User: A phenylalanine on the target, a bulb-type lectin domain-containing protein from Mucilaginibacter, touches three side chains of this antibody Fv at once. How does the interface around it respond to replacements?

Target: MRYTIDLNKITLANGYSIEFNYKIKKTLTVHDVVIIVIDPPYDVIYNYNVFAISLTGDFLWRIGEIGSYCWESDHCPYVEAIVNENHELVLFNWCDTAVIVNYQTGQVIRTYQTK

Starting Fv: VH: QVQLQQSDAELVKPGASVKISCKASGYTFTGHSIHWVKQKPEQGLEWIGYIDPGDGQTKYNEKFKGKATLTADKSSSTAYMQLNSLTSEDSAVYFCKMGDLGYWGQGTTLTVSS VL: DIVMTQSQKFMSTSLGNRVSVTCKASQNIFKDLAWFQQKPGQSPKTLIYSASKRHSGVPDRFTGSGSGTDFTLTINNVQSEDLAEYFCQQTFLIPHTFGGGTKLEIK

Structure prediction before any mutation:
Amino acid sequence: MRYTIDLNKITLANGYSIEFNYKIKKTLTVHDVVIIVIDPPYDVIYNYNVFAISLTGDFLWRIGEIGSYCWESDHCPYVEAIVNENHELVLFNWCDTAVIVNYQTGQVIRTYQTK
Amino acid sequence: QVQLQQSDAELVKPGASVKISCKASGYTFTGHSIHWVKQKPEQGLEWIGYIDPGDGQTKYNEKFKGKATLTADKSSSTAYMQLNSLTSEDSAVYFCKMGDLGYWGQGTTLTVSS
Amino acid sequence: DIVMTQSQKFMSTSLGNRVSVTCKASQNIFKDLAWFQQKPGQSPKTLIYSASKRHSGVPDRFTGSGSGTDFTLTINNVQSEDLAEYFCQQTFLIPHTFGGGTKLEIK
Repeated sequence: MRYTIDLNKITLANGYSIEFNYKIKKTLTVHDVVIIVIDPPYDVIYNYNVFAISLTGDFLWRIGEIGSYCWESDHCPYVEAIVNENHELVLFNWCDTAVIVNYQTGQVIRTYQTK
Repeated sequence: QVQLQQSDAELVKPGASVKISCKASGYTFTGHSIHWVKQKPEQGLEWIGYIDPGDGQTKYNEKFKGKATLTADKSSSTAYMQLNSLTSEDSAVYFCKMGDLGYWGQGTTLTVSS
Repeated sequence: DIVMTQSQKFMSTSLGNRVSVTCKASQNIFKDLAWFQQKPGQSPKTLIYSASKRHSGVPDRFTGSGSGTDFTLTINNVQSEDLAEYFCQQTFLIPHTFGGGTKLEIK
């Protein structure tokens, strides 16, 4: 058991814990990186809601913008994270956009519409 | 015109409880969280916690668990903070704040006189 | 808890000058930082959120910059009404901690 989740809080095997602003919706481990998707309330614009931490609790990266200002005025938080057939980390937002990111750095590689 | 109107200053004895109100107007009350902040002279600002009036979810700074209880009344668009077992360390100005937009109430001065 | 440090408690300047108020976080908070202004006898007022975005109605002479651990509020063309204390606050992790404040005096 590498970590446990309790609402907003993740507790790692070394006993270190992090309490996020909102509930943790999903976690996904990619090698030694824990990807965390936060579940913001409907009335809050919180679109940069994906974080990556190490197994010891160090923050590695947070998802950034995926284009010039396209998400600042809309409720498009991420809702899902997977590893695809090409071993890429893919994040899906509420606004039908898939975002492929480097799991080590959080750099956005490319995006596509999921309809 | 967003406005957060707080209740009047309180003078209370040690060991008592007090309930400070924060009445919201000019926006949809259930659409935004209400945060509470403590300010002592020369000691700066401390975040106490928040309440989401939509679903009643609260989060507290661990330092204030057991000291502060946050509630909200949708029908009156009013958030409340109850402070229990008061001591002189609780003497401060307390603010409510609309989390997303950063609008602040005018503050409520609490004096705990032994 | 994330400690927010404002290393200068007092700053003094003249009208029209540029001043910079600094804030350092004890760990990476990305851009989840706000700046507040508190004038004597008043409640705080939000100036900057998300490290660099001005709140509604805030004059252009207030700018925020930085990310990670080092943040700066810059006040250009200082006006007499800028006499106040300035606080940073991180909103990255609970508890949402504040800096100790920087009092700006205008000669």

Reply: That is Phe59, met by light Phe30, Phe92 and Leu93, while nearby Asn21 and Arg62 supply polar contacts. All structures and binding effects here are inferred by computation, not observed. Numbering is sequential along each chain, and residues not marked heavy or light are the target's.

User: The first step is light F92Y, in CDR-L3, where the phenylalanine rests on Phe51 and Phe59. What happens?

Reply: Predicted binding is reduced, and no reliable pose emerges. The added hydroxyl may be hard to accommodate against these nonpolar rings.

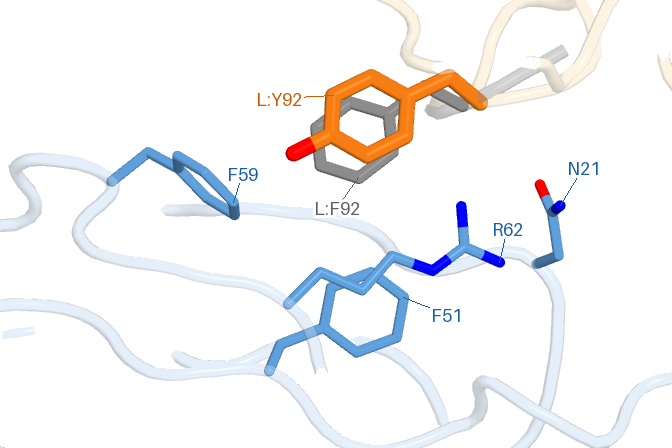
Light F92Y near target Phe51 and Phe59, with the old side chain gray, the new one orange and target residues blue. Each close-up shows one of several predicted models, with close polar atoms joined by dashes; only those that persist from model to model count as bonds in the text.

User: Heavy Asp100, in CDR-H3, lies against Val44. What about D100K?

Reply: The model gives a loss, with an uncertain pose. Lysine is longer and oppositely charged, and either difference could matter.

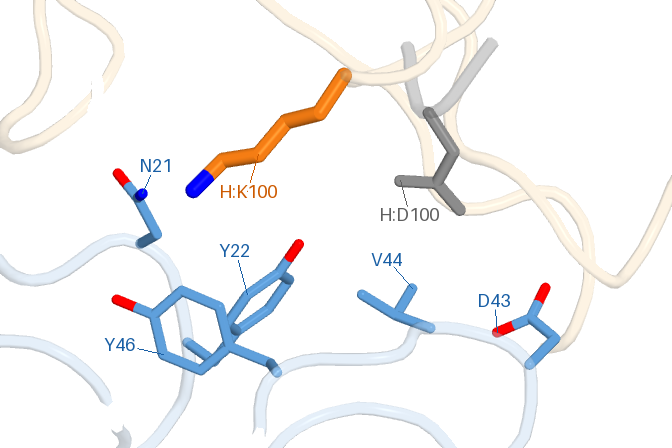
Heavy D100K, overlaid on the earlier pose, near target Tyr22, Asp43 and Val44.

User: Light Asp32, in CDR-L1, forms a salt bridge with Arg62. How does D32Y fare?

Reply: It is predicted to bind worse. Its placement is unclear, but a neutral tyrosine cannot keep the charge pairing, which probably contributes.

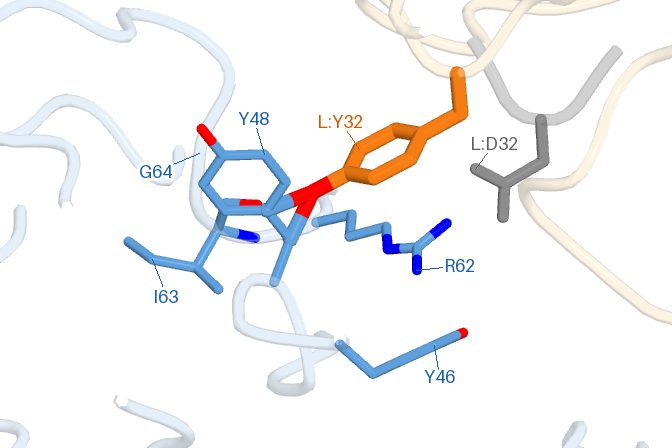
Light D32Y near target Tyr46 and Arg62.

User: In CDR-L3, light Leu93 contacts Ile18, Phe20 and Phe59, and light Ile94 contacts Asn21. What do L93N and I94W do together?

Reply: Predicted binding drops, without a dependable pose. Asparagine brings a polar group to an oily patch and tryptophan adds bulk, so either could be responsible.

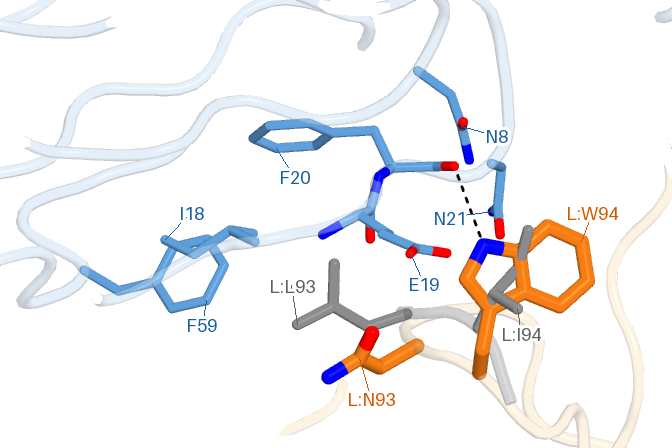
Light L93N and I94W near target Ile18, Phe20, Asn21 and Phe59.

User: And light I94V alone, at that contact with Asn21?

Reply: This is a predicted loss, and the pose is unresolved. Valine is just one carbon smaller, which suggests a need for a close fit.

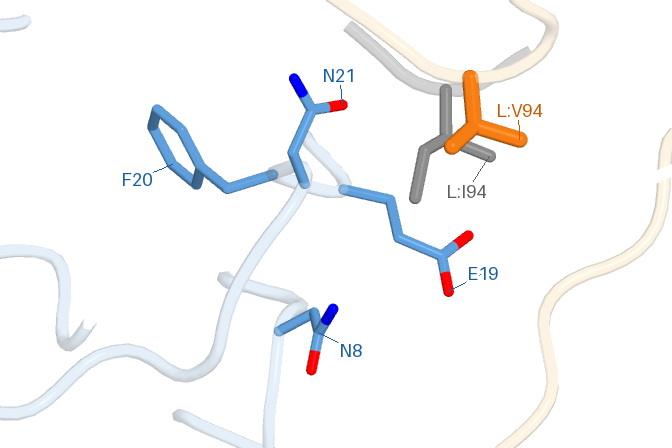
Light I94V near target Glu19, Phe20 and Asn21.

User: Heavy Tyr50, in CDR-H2, hydrogen-bonds to the backbone of Asn21. What does Y50F do?

Reply: It brings a large predicted gain and becomes the best design so far. The phenylalanine only grazes Asn21 and Tyr22, while light Ile94 gains a backbone-to-backbone hydrogen bond with Glu19. Heavy Lys59 loses its salt bridge to Glu19, and heavy Asp100 its contact with Val44. Removing the hydroxyl may let CDR-L3 settle against the target's strand.

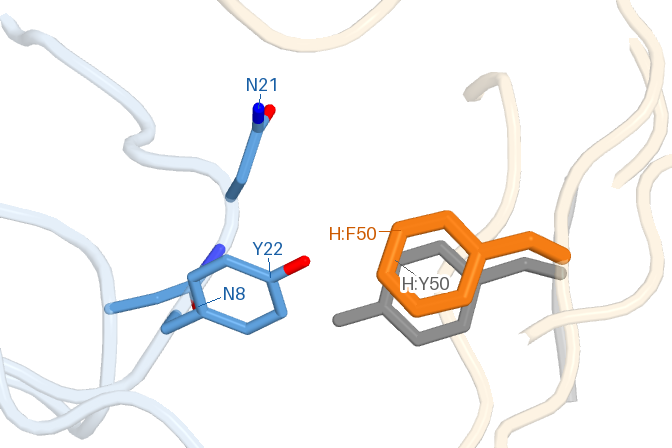
Heavy Y50F near target Asn21 and Tyr22.

User: With Y50F kept, what about light D32S at the Arg62 salt bridge?

Reply: Predicted binding is greatly reduced, with no trustworthy pose. Both small serine and large tyrosine lose here, pointing to the missing charge as the likely cause.

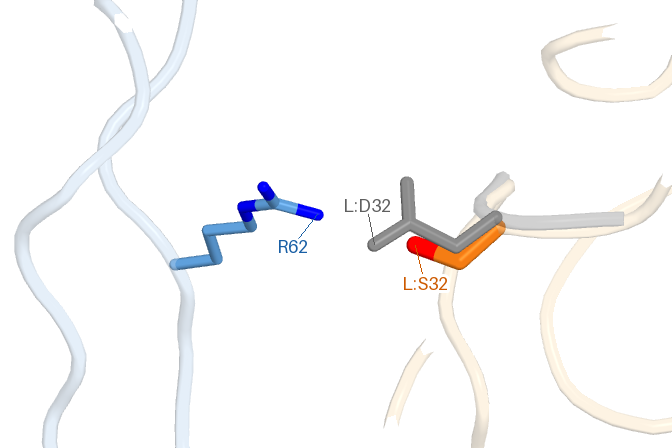
Light D32S, overlaid on the earlier pose, near target Arg62.

User: Heavy Asp52, in CDR-H2, sits close to the like-charged Asp43. How does D52S compare?

Reply: Predicted binding is essentially unchanged, so the aspartate stays. Serine makes no lasting contact, and removing the possible repulsion apparently offers little by itself.

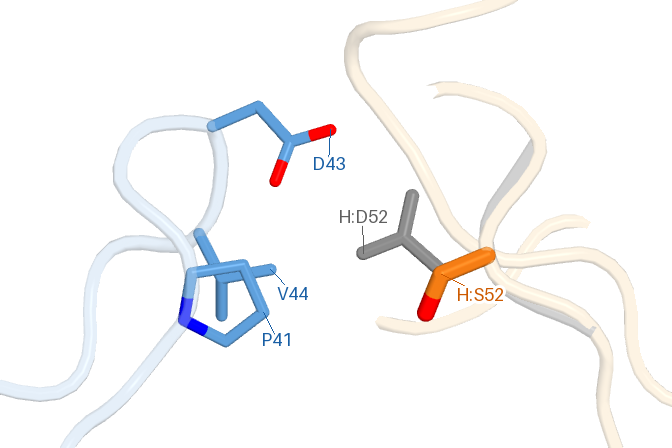
Heavy D52S near target Pro41, Asp43 and Val44.

User: Light Phe30, in CDR-L1, touches Phe51, Phe59, Trp61 and Arg62, and light Ile94 now lies against Glu19, bonded to its backbone. What of F30I with I94V?

Reply: The pair is predicted to bind much worse, and its pose is uncertain. Isoleucine may cover the aromatic patch poorly, but I94V already loses alone in the starting design, so the blame is unclear.

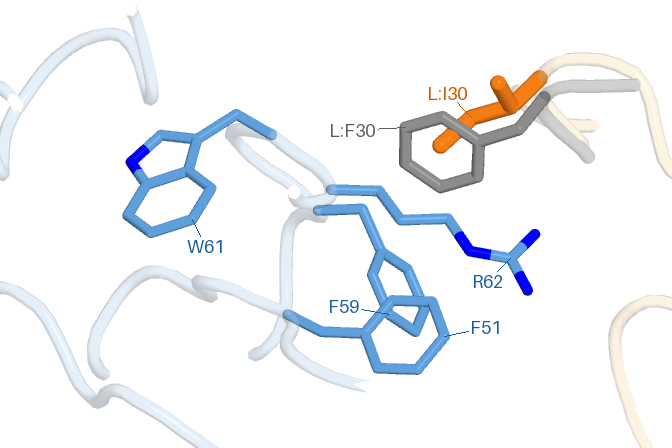
Light F30I, overlaid on the earlier pose, near target Phe51, Phe59, Trp61 and Arg62.

User: Next come heavy K59Q, where the CDR-H2 lysine touches Asn8, and light F30K, on that aromatic patch. What is the result?

Reply: The model gives a large loss and no settled pose. Light Lys30 would put positive charge near nonpolar rings and Arg62, a plausible mismatch, though the heavy replacement may contribute.

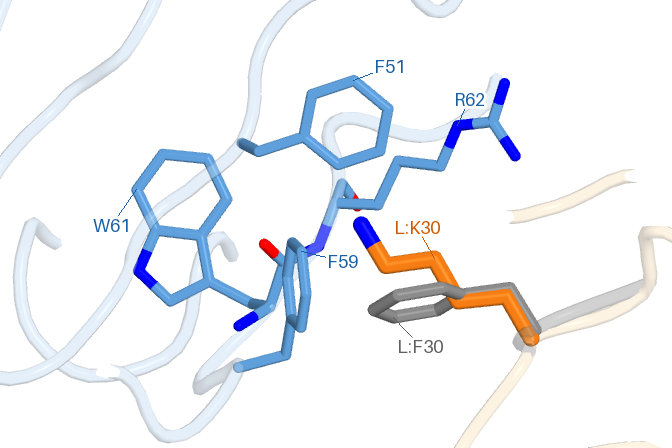
Light F30K, overlaid on the earlier pose, near target Phe51, Phe59, Trp61 and Arg62.

User: What about light L93S, where leucine meets Ile18, Phe20 and Phe59?

Reply: By the model, it is far less likely to bind. No firm pose appears, but small, polar serine probably leaves this hydrophobic patch uncovered.

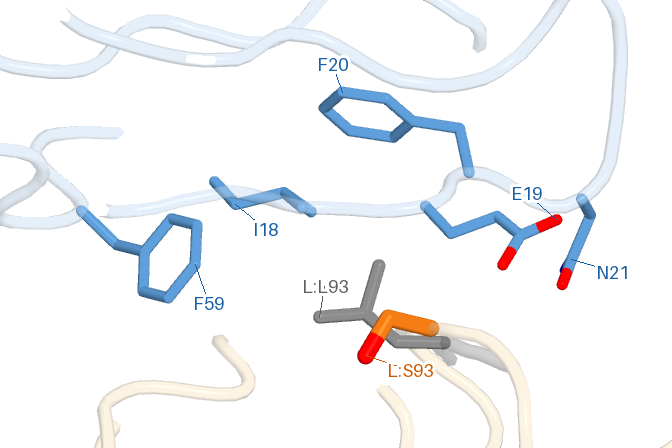
Light L93S near target Ile18, Phe20 and Phe59.

User: Heavy Phe29, in CDR-H1, has no stable target contact, while light Phe92 rests on Phe51 and Phe59. How do heavy F29L and light F92L fare?

Reply: Predicted binding is greatly improved, making this the best design so far. Light Leu92 keeps both contacts, and heavy Leu29 still makes none. A compact nonpolar side chain may fit the rings better, but an indirect effect of heavy F29L cannot be excluded.

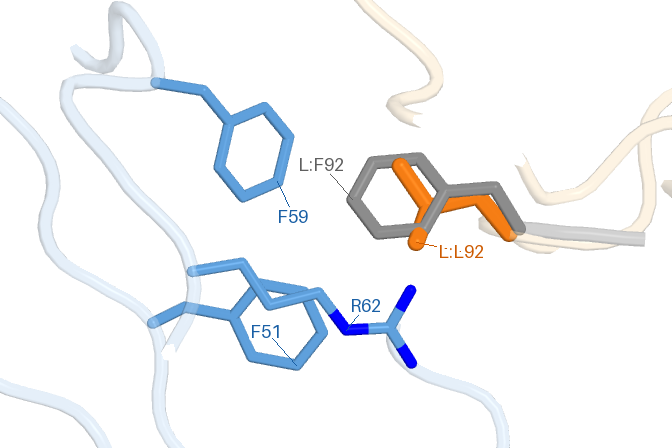
Light F92L near target Phe51, Phe59 and Arg62.

User: From that design, what about heavy K59L, at the Asn8 contact, with light L92W, against Phe51 and Phe59?

Reply: Predicted binding falls sharply, leaving the pose in doubt. Tryptophan may be too bulky, consistent with tyrosine's loss here, although replacing the heavy lysine could also hurt.

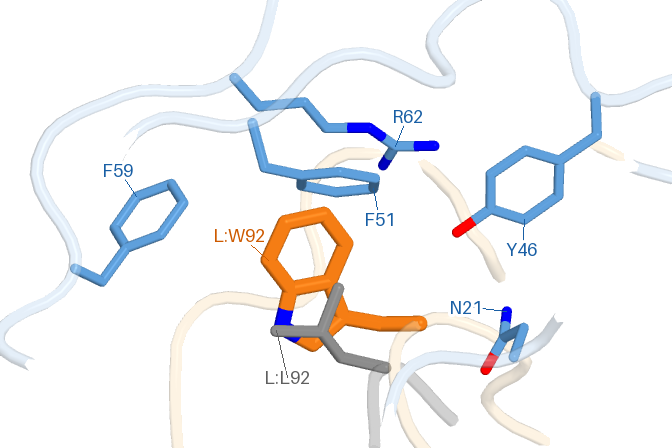
Light L92W near target Asn21, Phe51 and Phe59.

User: Light Phe30 still spans the aromatic patch, and light Lys53, in CDR-L2, currently has no steady contact. What do F30I and K53L give?

Reply: They give a large predicted loss, with no clear pose. Every variant lacking light Phe30 loses heavily, suggesting the ring matters, though each carries a second replacement.

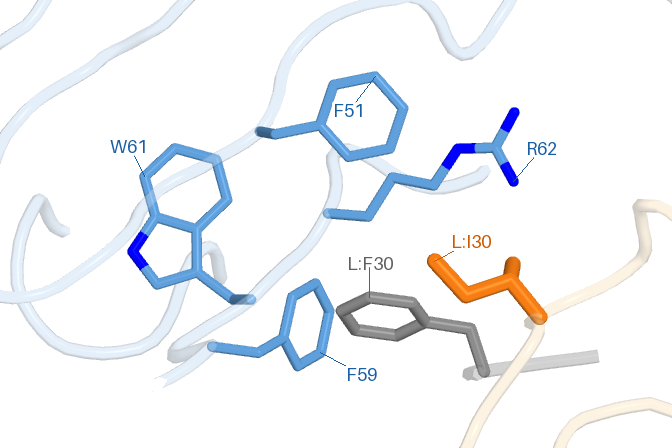
Light F30I near target Phe51, Phe59, Trp61 and Arg62.

User: Heavy Asp52 touches Pro41 near Asp43, and light His96, in CDR-L3, hydrogen-bonds to Asn21. What happens with heavy D52E and light H96L?

Reply: The pair is predicted to bind better and becomes the best design so far. The pose shifts: heavy Glu52 and heavy Asp55 form salt bridges with Lys23, heavy His32 contacts and hydrogen-bonds to Asp43, and light Leu96 lies against Asn21. Glutamate's extra reach may secure a charge partner that serine cannot offer, but neither replacement is tried alone.

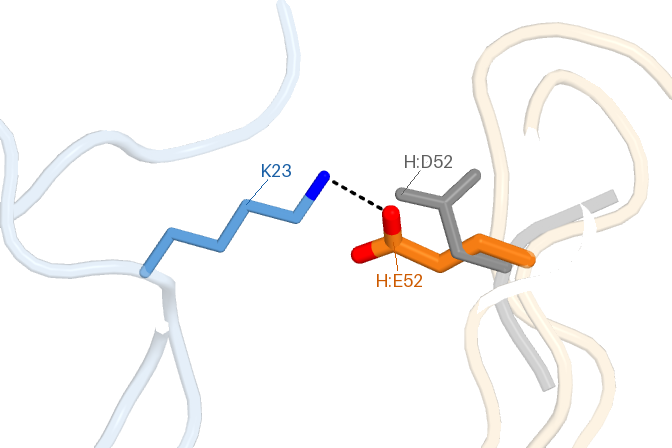
Heavy D52E near target Lys23, with the old binder overlaid on the new pose.

User: In this design, light Asp32 pairs with Arg62 and both touches and hydrogen-bonds to Tyr46. Light Ile94 contacts Glu19 and Phe20, keeping its backbone bond. What about D32W with I94Y?

Reply: Predicted binding is much reduced, and the Fv adopts a different pose. Light Trp32 meets the target's His75, Pro77 and Trp94, bonding to the His75 backbone, while light Tyr94 touches Ile45 and bonds to its backbone. The bulky rings may not fit the original site, and the new contacts apparently fail to compensate.

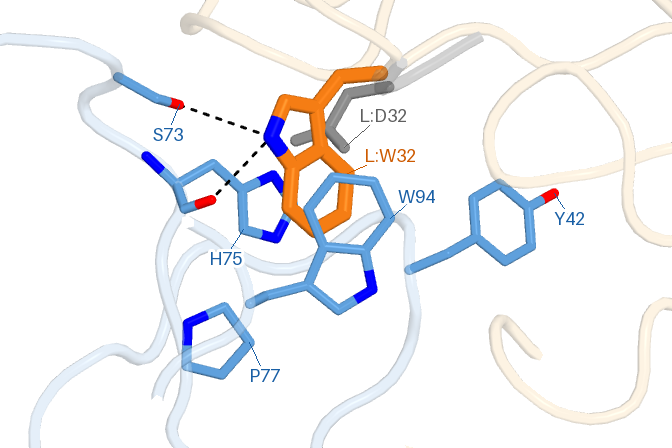
Light D32W near target His75, Pro77 and Trp94, with the old binder overlaid on the new pose.

User: Which design is best overall?

Reply: It carries heavy F29L, Y50F and D52E with light F92L and H96L. It is predicted to bind far better than the start, with a confidently modelled interface.

Final Fv: VH: QVQLQQSDAELVKPGASVKISCKASGYTLTGHSIHWVKQKPEQGLEWIGFIEPGDGQTKYNEKFKGKATLTADKSSSTAYMQLNSLTSEDSAVYFCKMGDLGYWGQGTTLTVSS VL: DIVMTQSQKFMSTSLGNRVSVTCKASQNIFKDLAWFQQKPGQSPKTLIYSASKRHSGVPDRFTGSGSGTDFTLTINNVQSEDLAEYFCQQTLLIPLTFGGGTKLEIK

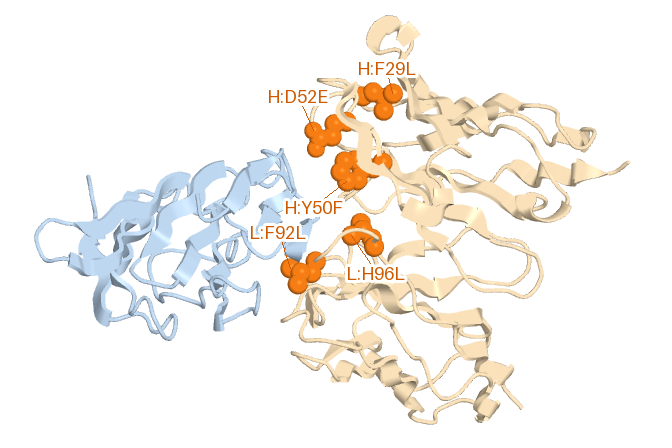
The final complex, with the target pale blue, the binder pale orange and side chains that differ from the start as orange spheres.

User: What does this target want from a binder?

Reply: The predictions favor nonpolar cover around Phe59: an aromatic ring at light 30, and leucines at light 92 and 93. Light Asp32 supplies an acid for Arg62, and light Ile94 fits beside Glu19, with CDR-L3 making backbone hydrogen bonds to Glu19 and Asn21.

Near Asn21, they favor phenylalanine over tyrosine at heavy 50. The best design also offers Lys23 two acids, heavy Glu52 and Asp55, and restores the starting salt bridges from heavy Lys59 to Glu19 and light Lys53 to Glu72.

They argue against neutralizing light 32, polar side chains at light 93, trimming light 94, lysine at heavy 100, and large rings at light 92 or 94. The preferences at light 30, heavy 52 and light 96, like leucine at light 92 and the case against rings at light 94, rest on paired replacements and are less certain.